# An antibody Fv against the UPF0235 protein KDK74_05485

The surface this Fv covers at the outset is a helix, the loop that follows it and a neighbouring loop with an exposed acidic side chain. It belongs to the UPF0235 protein KDK74_05485 from Opitutaceae. All structures and outcomes here are computed predictions, and none is a laboratory measurement.

Target sequence: MNSCLITIKAVPNAARSEIIGWMGDVLKVRLKAPPVDGKANAELCRFLAATLGLPKSAVTLATGGSSREKRVRIEDLTLDEVHRQITRP

Starting Fv: VH: EVQLQESGPGLVKPSETLSLTCTVSGFPLSRYWISWVRQPPGKGLEWLGVMLSSGKTDYNSVFKSRLTISKDNSKNQVSLKLSSVTAADTAVYYCARTDLSIRAFDYWGQGTLVTVSS VL: DIVLTQSPDSLAVSLGERATINCRASESSSDFLRNTLHWFQQKPGQPPKLLIYRASTRQSGIPDRFSGSGSRTDFTLTISSLQAEDVAVYYCHQYYLSSTTFGGGTKVEIK

Computed backbone of the complex, before any changes:
Amino acid sequence: MNSCLITIKAVPNAARSEIIGWMGDVLKVRLKAPPVDGKANAELCRFLAATLGLPKSAVTLATGGSSREKRVRIEDLTLDEVHRQITRP
Amino acid sequence: EVQLQESGPGLVKPSETLSLTCTVSGFPLSRYWISWVRQPPGKGLEWLGVMLSSGKTDYNSVFKSRLTISKDNSKNQVSLKLSSVTAADTAVYYCARTDLSIRAFDYWGQGTLVTVSS
Amino acid sequence: DIVLTQSPDSLAVSLGERATINCRASESSSDFLRNTLHWFQQKPGQPPKLLIYRASTRQSGIPDRFSGSGSRTDFTLTISSLQAEDVAVYYCHQYYLSSTTFGGGTKVEIK
């Protein structure tokens, strides 16, 4: 079905998880989780699923587990739909 | 025409496994998600879990240890198994379709009452 | 997890008058809650029926006396002129992670 990959620039250890904004097709986010033991990765996927109104399984980390720049797979949304739904908080 | 129909035993003994099947028609399971939702008599709606078009599943954490949802695309069926049932699992069980363009349960089955009793 | 709180629990309205049902979410940004907040009607002995999706868009076949509004954490379903066939329980619903939730329901009756 219409899935997409999005590139995420993540800033861990924030007071709350929030969208910073788009830089081209790169989505910048703050995460309220530490960058250890996959906690930031889990929070990223949880936060994006919540933001897009998707079940947890629909958002998975594709690459960049130990990096601040990550690729996330979003099931059943196109990149254009993701952009439209994450326009600004 | 879009239709969903739940089927399975209406009576299940405590500690056994509740098994239900949702048979769908009028749409492909490859394009839609199917959720199971239940409603205890006189109470509100309670989401159990979802079968994604990809075959991945996601479960309400309250039920995760007892719940299995599976899909047979060739039979247009999504199945529910809930193990170790008690009287608290007595409810009307619905399957519902999610249209991903609107992300809402746009069609529901008629529901089937399952009573857990010895 | 998001908790959806509906008010009132029950509502009695005269035929032809306006009914107003509120749904409050325990947390969230207004942007993604609008996109995932839906309203359902359930008549006795029937499954729920989708009325309004994404806070304000009517489903096909739903009369225009039903409307939805709201943002952030506060959402409203309005029936502008109550008809006899509108006697039902109304639920708000948030599609959210593995804990998608329904409000507790609002029973609408004729006064």
């Amino acid at each position: 079905m219409n899935s997409c990959l999005i590139t995420i620039k993540a800033v861990p250890n924030a007071a709350r998880s929030e969208i910073i904004g788009w830089m081209g097709d790169v989505l910048k986010v703050r995460l309220k989780a530490p960058p250890v033991d996959g906690k930031a990765n889990a929070e990223l996927c949880r936060f994006l699923a919540a933001t897009l109104g998707l079940p947890k399984s629909a958002v998975t980390l594709a690459t960049g587990g130990s990096s601040r720049e990550k690729r996330v797979r979003i099931e059943d949304l196109t990149l254009d739909e993701v952009h439209r739904q994450i326009t600004r908080p | 025409e879009v239709q969903l129909q739940e089927s399975g035993p209406g009576l299940v003994k405590p500690s056994e496994t509740l098994s239900l099947t949702c048979t769908v028609s009028g749409f492909p399971l490859s394009r839609y998600w199917i959720s199971w939702v239940r409603q205890p008599p006189g109470k509100g709606l309670e989401w159990l879990g979802v079968m994604l078009s990809s075959g991945k599943t996601d479960y309400n954490s309250v039920f995760k240890s007892r719940l299995t949802i599976s899909k047979d695309n060739s039979k247009n069926q999504v199945s529910l198994k809930l193990s170790s049932v008690t009287a608290a699992d007595t409810a009307v069980y619905y399957c519902a379709r999610t249209d991903l363009s609107i992300r809402a349960f746009d069609y529901w089955g008629q529901g089937t009452l399952v009573t857990v009793s010895s | 997890d998001i908790v959806l709180t509906q008010s009132p629990d029950s509502l009695a309205v005269s035929l032809g008058e306006r009914a107003t049902i509120n749904c409050r979410a325990s947390e969230s940004s207004s942007d993604f809650l609008r996109n995932t907040l839906h309203w359902f009607q359930q008549k006795p002995g029937q499954p729920p029926k989708l009325l309004i999706y994404r806070a304000s868009t009517r489903q096909s076949g739903i009369p225009d006396r039903f409307s939805g509004s709201g943002s952030r954490t506060d959402f409203t379903l309005t029936i502008s002129s109550l008809q006899a066939e509108d006697v039902a329980v109304y639920y708000c619903h948030q599609y959210y992670l593995s804990s998608t939730t329904f409000g507790g329901g609002t029973k609408v009756e004729i006064k």

Numbering runs sequentially along each chain. Binder residues carry a VH or VL label, and unlabelled residues belong to the target. Each round mutates the baseline, the best design up to that point, and is compared with it.

## The light chain at the helix and the G53–K56 loop

Round 1 introduces VL F32D/R34I/Y95R/S98D. VL F32 rests against A50 and T51, VL Y95 lies on P55, VL S98 grazes K56, and VL R34 has no lasting contact. The variant outperforms the start in silico by a wide margin and becomes the baseline.

The Fv repositions, with VL R95 hydrogen-bonding to the G53 backbone and VL D98 to the K56 backbone, while VL D32 and VL I34 stay clear of the target. VH R31 gains a salt bridge to E81, and VH S54 a hydrogen bond to D76. Backbone bonds plausibly anchor the loop, and an acid suits the neighbourhood of a lysine, but no single mutation can be credited.

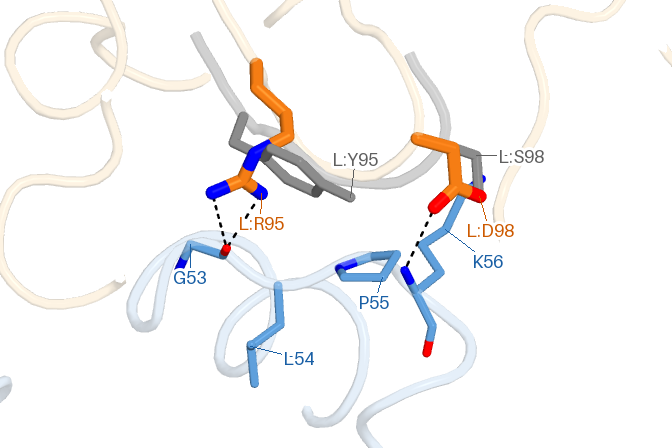
VL Y95R/S98D beside G53–K56, with old side chains in gray, new ones in orange and target residues in blue. Here and below, any dashes link polar atoms that lie close in one sampled model; a bond that most other predictions lack is treated as absent in the text.

Round 2 tests VL D31S/R95S/L97A/D98S. VL D31 pairs with R46, VL L97 lies across R46, A49, A50 and K56, and VL R95 and VL D98 hold the loop backbone. The design ranks far worse. Both backbone bonds and the R46 salt bridge disappear, VL A97 loses touch with the target, and the Fv moves. The shorter side chains probably cannot reach the surface.

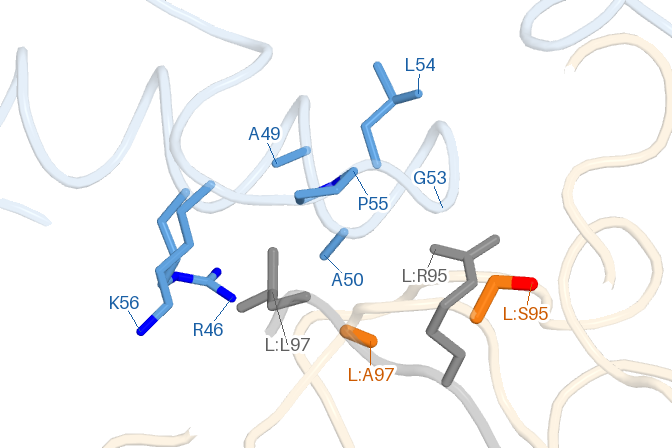
VL L97A/R95S near R46, A49, A50 and G53–K56.

## The heavy chain around P55 and D76

Round 3 combines VH L52V/D58G/S101A with VL Y96A. VH L52 touches D76, VH D58 and VH S101 brush P55 and Q85 respectively, and VL Y96 bonds to R46 while covering A50. The variant underperforms badly in silico, and its placement on the target is uncertain. Losing the tyrosine's ring and hydroxyl is one possible cause.

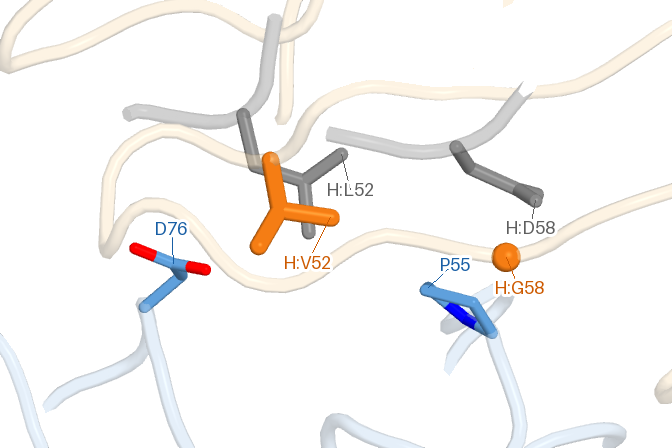
VH L52V/D58G with P55 and D76.

Round 4 makes VH D58L alone, at a position that only skims P55. The modelled interaction gets stronger, and the mutation joins the baseline. The leucine's contact is just as light, and VL L97 loses its contact with R46, so the contacts do not explain the gain. Removing a charge beside the nonpolar proline may help.

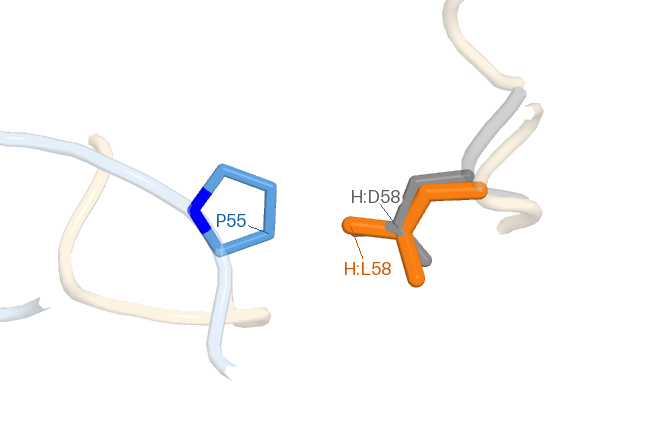
VH D58L next to P55.

## Contacts across both chains

Round 5 pairs VH R31H/R103L with VL R95S/L97T. VH R31 engages N2 and E81, while VH R103 lies along L52 and G53 and bonds to Q85 and the T51 backbone. VL R95 holds G53, and VL L97 covers A49, A50 and K56. The result ranks far worse, with no reliable binding geometry. Removing so many long side chains may leave too little to orient the Fv.

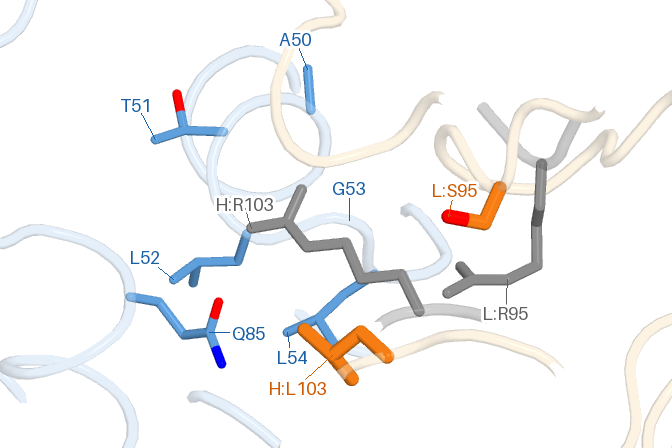
VH R103L and VL R95S with A50–L54 and Q85.

In round 6 the mutations are VH W33H/L52H and VL D31E/D98W. VH W33 covers L54 and P55 and bonds to D76, VH L52 grazes P55 and D76, VL D31 pairs with R46, and VL D98 holds K56. The modelled interaction gets much weaker, and the complex cannot be placed with confidence. Histidine offers less nonpolar surface than tryptophan, and VL W98 lacks the aspartate's acidic group, so either could contribute.

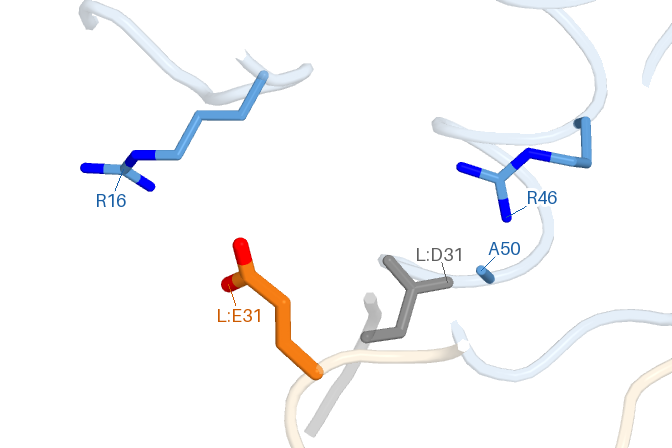
VL D31E laid onto the earlier design's pose, with R16, R46 and A50.

## Small side chains near D76, R46 and Q85

Round 7 uses VH S53A to remove a hydroxyl from a residue that bonds to D76. The ranking is essentially unchanged, so the serine stays. The alanine bonds to D76 through its backbone, which suggests the hydroxyl is dispensable. The loss of the hydrogen bond from VH R31 to N2 has no evident cost.

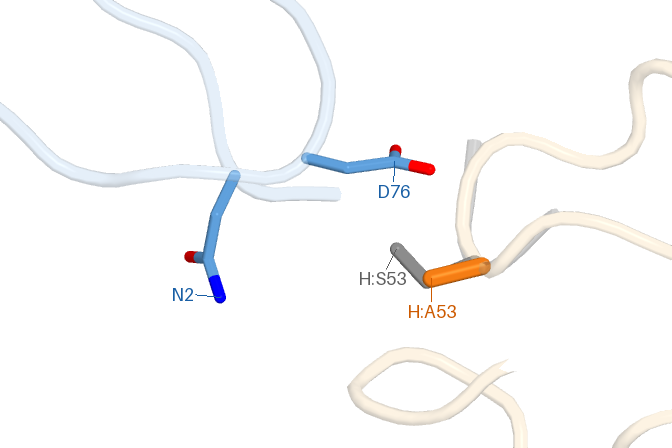
VH S53A with N2 and D76.

Round 8 isolates VL D31S, replacing the acid that pairs with R46. The variant performs on a par with the baseline and is not kept. The serine makes no persistent contact, so this salt bridge appears to add little, and the decline in round 2 more likely stems from the mutations in VL CDR3.

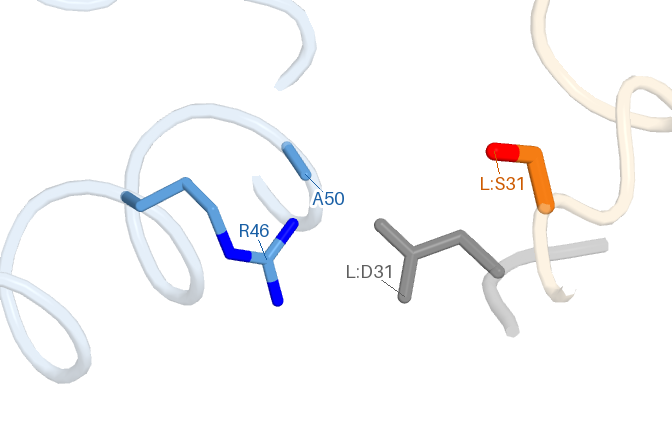
VL D31S near R46 and A50.

Round 9 tries VH S101G, where the serine just reaches Q85. The modelled interaction holds level, and the baseline stands. Glycine keeps the same faint contact, as expected of a peripheral position.

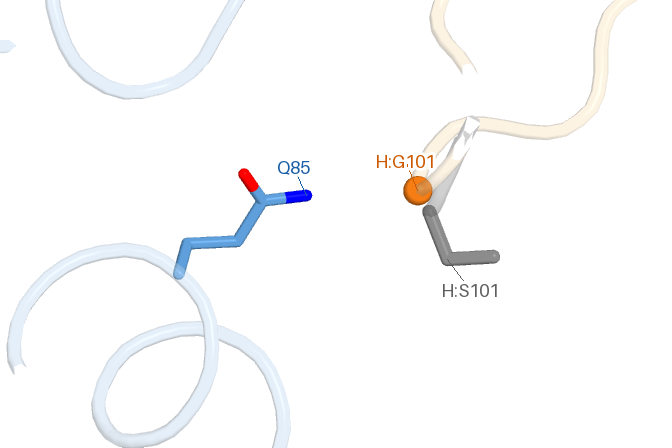
VH S101G beside Q85.

## VL CDR3 and the heavy-chain loops

Round 10 combines VH S54K/L100T with VL L97G/D98L. VH S54 bonds to D76, and VH L100 lies against D76 and L77 with a backbone bond to Q85. VL L97 covers A49, A50 and K56, and VL D98 bonds to the K56 backbone. The design ranks far worse.

In a displaced complex, both new VH residues make only glancing contact, and VH R31 leaves N2 and E81. VL G97 finds a backbone bond to A50 and VL L98 meets P55, but these apparently cannot replace the lost interactions. Even a lysine near D76 yields no salt bridge.

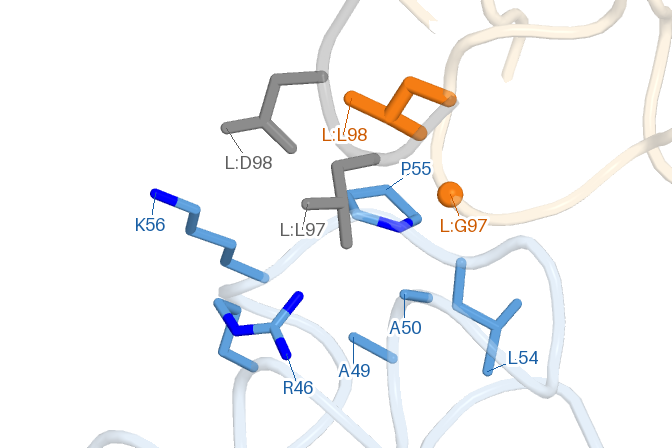
VL L97G/D98L with R46, A49, A50 and L54–K56.

Round 11 brings VH S53N/L58Y and VL R54Y/L97M. VH S53 bonds to D76, VH L58 skims P55, VL R54 has no stable partner, and VL L97 sits on A49, A50 and K56. The variant underperforms sharply in silico. Yet VH N53 still bonds to D76, VH Y58 bonds to S57, VL Y54 brushes R88, and VL M97 reaches R46, A50 and K56. VH R31 does lose N2, and VH L100 loses D76, but the contacts do not clearly account for so large a drop.

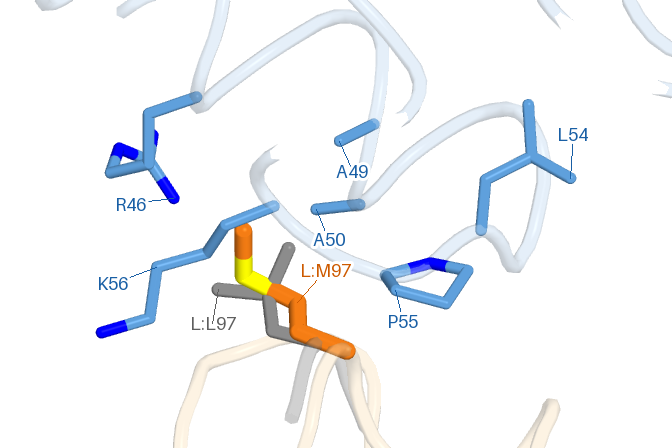
VL L97M with R46, A49, A50 and L54–K56.

Round 12 applies VH S30D/W33F and VL L97P/D98F. The VH S30 backbone bonds to N2, VH W33 spans L54, P55 and D76, and the two VL residues hold A49, A50 and K56. The modelled interaction gets much weaker. The Fv shifts, VH R31 loses E81, and VH D30, VL P97 and VL F98 make only marginal contact. VH F33 still touches L54 and D76, but lacks the indole NH needed to donate a hydrogen bond, which may add to the loss.

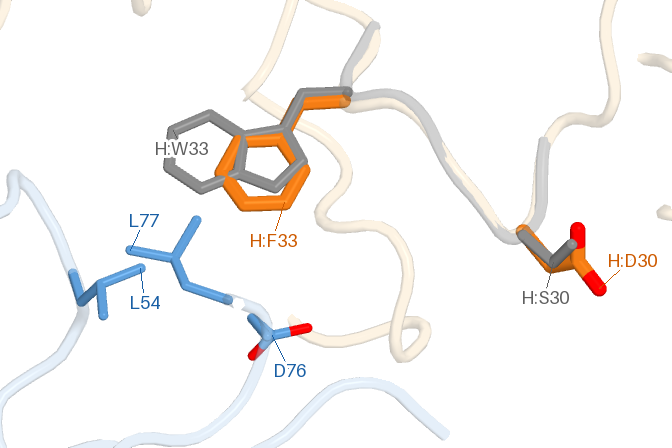
VH W33F/S30D with L54, D76 and L77, the old binder laid onto the new pose.

Round 13 tests VH S30R/R31Y/S53A with VL D98Y. These positions bond to N2, to N2 and E81, to D76, and to K56, respectively. The design ranks far worse. VH R30 finds no partner, VH Y31 and VH A53 only graze the target, and VL Y98 settles on L54 as the Fv moves and VH W33 loses P55 and D76. Because VH S53A is harmless alone, the lost charges at VH 31 and VL 98 are likelier causes.

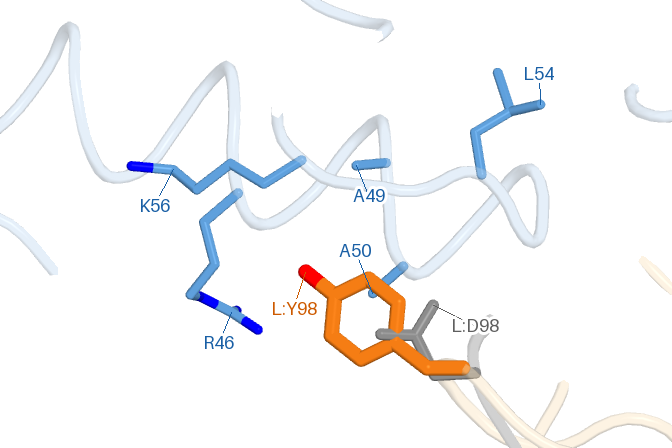
VL D98Y with R46, A49, A50, L54 and K56, the old binder laid onto the new pose.

## VH CDR1 and CDR3 near N2 and Q85

Round 14 makes VH P28S/S30T/S53A/R103G. VH P28 lies away from the target, VH S30 bonds to N2, VH S53 bonds to D76, and VH R103 engages T51, L52, G53 and Q85. The variant ranks about level with the baseline and is not adopted. VH G103 retains none of the arginine's contacts, while VH L100 gains L54 and VL R54 gains R88. The arginine thus seems expendable in this combination, perhaps because these new contacts compensate.

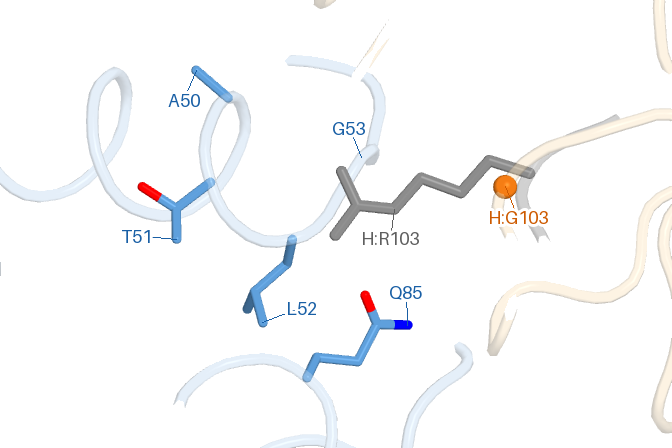
VH R103G with A50–G53 and Q85.

Round 15 changes the same arginine alone, with VH R103Y. The variant underperforms in silico. Tyrosine keeps L52, G53 and the bond to Q85, but loses the bond to the T51 backbone. Since glycine is tolerated without that bond, a poor fit of the rigid ring is the more plausible reason.

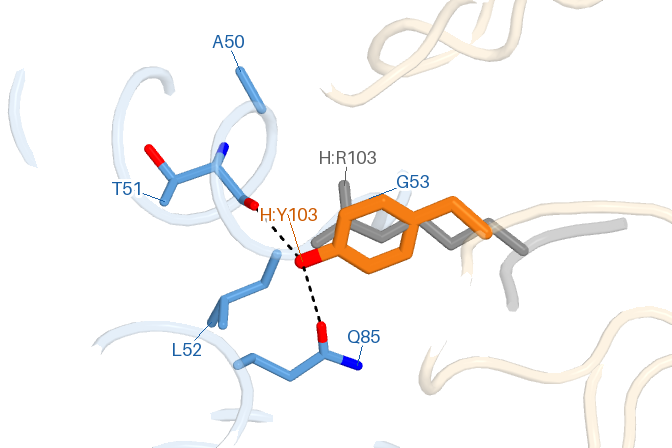
VH R103Y with A50–G53 and Q85.

Round 16 examines VH S30T alone, where the serine's backbone bonds to N2. The modelled interaction is much the same, and the baseline is retained. Threonine merely brushes M1 and N2, suggesting that this edge bond matters little.

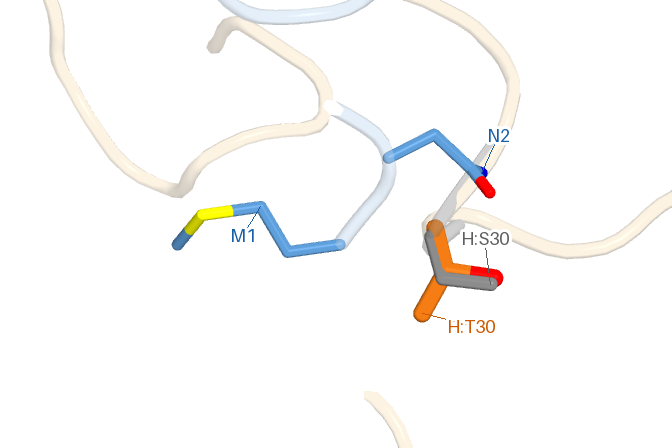
VH S30T beside M1 and N2.

## The resulting interface

The best design overall is that of round 4, carrying VH D58L and VL F32D/R34I/Y95R/S98D. It ranks far better than the start, and its interface is predicted with confidence.

Final Fv: VH: EVQLQESGPGLVKPSETLSLTCTVSGFPLSRYWISWVRQPPGKGLEWLGVMLSSGKTLYNSVFKSRLTISKDNSKNQVSLKLSSVTAADTAVYYCARTDLSIRAFDYWGQGTLVTVSS VL: DIVLTQSPDSLAVSLGERATINCRASESSSDDLINTLHWFQQKPGQPPKLLIYRASTRQSGIPDRFSGSGSRTDFTLTISSLQAEDVAVYYCHQRYLDSTTFGGGTKVEIK

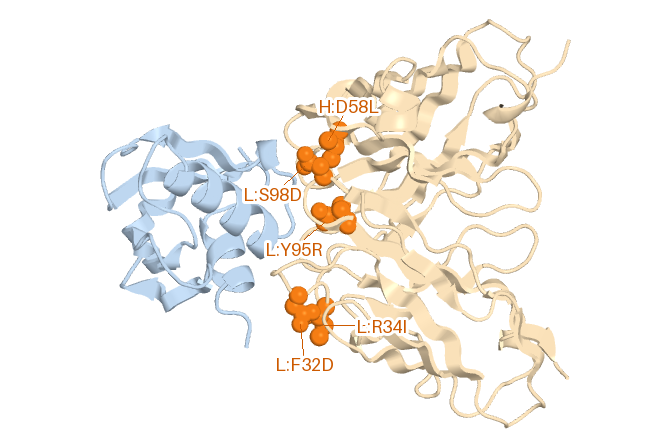
The whole final complex, with the target in pale blue, the binder in pale orange and side chains that differ from the start as orange spheres.

The predictions favor a binder that grips the G53–K56 loop and the helix before it through VL CDR3. That means arginine at VL 95 and aspartate at VL 98 for backbone hydrogen bonds, leucine at VL 97 over A49 and A50, and tyrosine at VL 96 against R46 and A50. Every later variant that alters one of these ranks far worse, although always alongside other mutations.

On the heavy chain, with the same caveat, they favor tryptophan at VH 33 to cover L54 and P55 and bond to D76, serine at VH 54 and leucine at VH 100 around D76, and arginine at VH 31 opposite E81. Leucine at VH 58 is the only gain traced to a single mutation. VH 30, VH 53, VH 101 and VL 31 tolerate the small replacements tested singly. The predictions argue against tyrosine at VH 103, and against combinations that shrink VL 95 or VL 97 or put a large hydrophobic side chain at VL 98.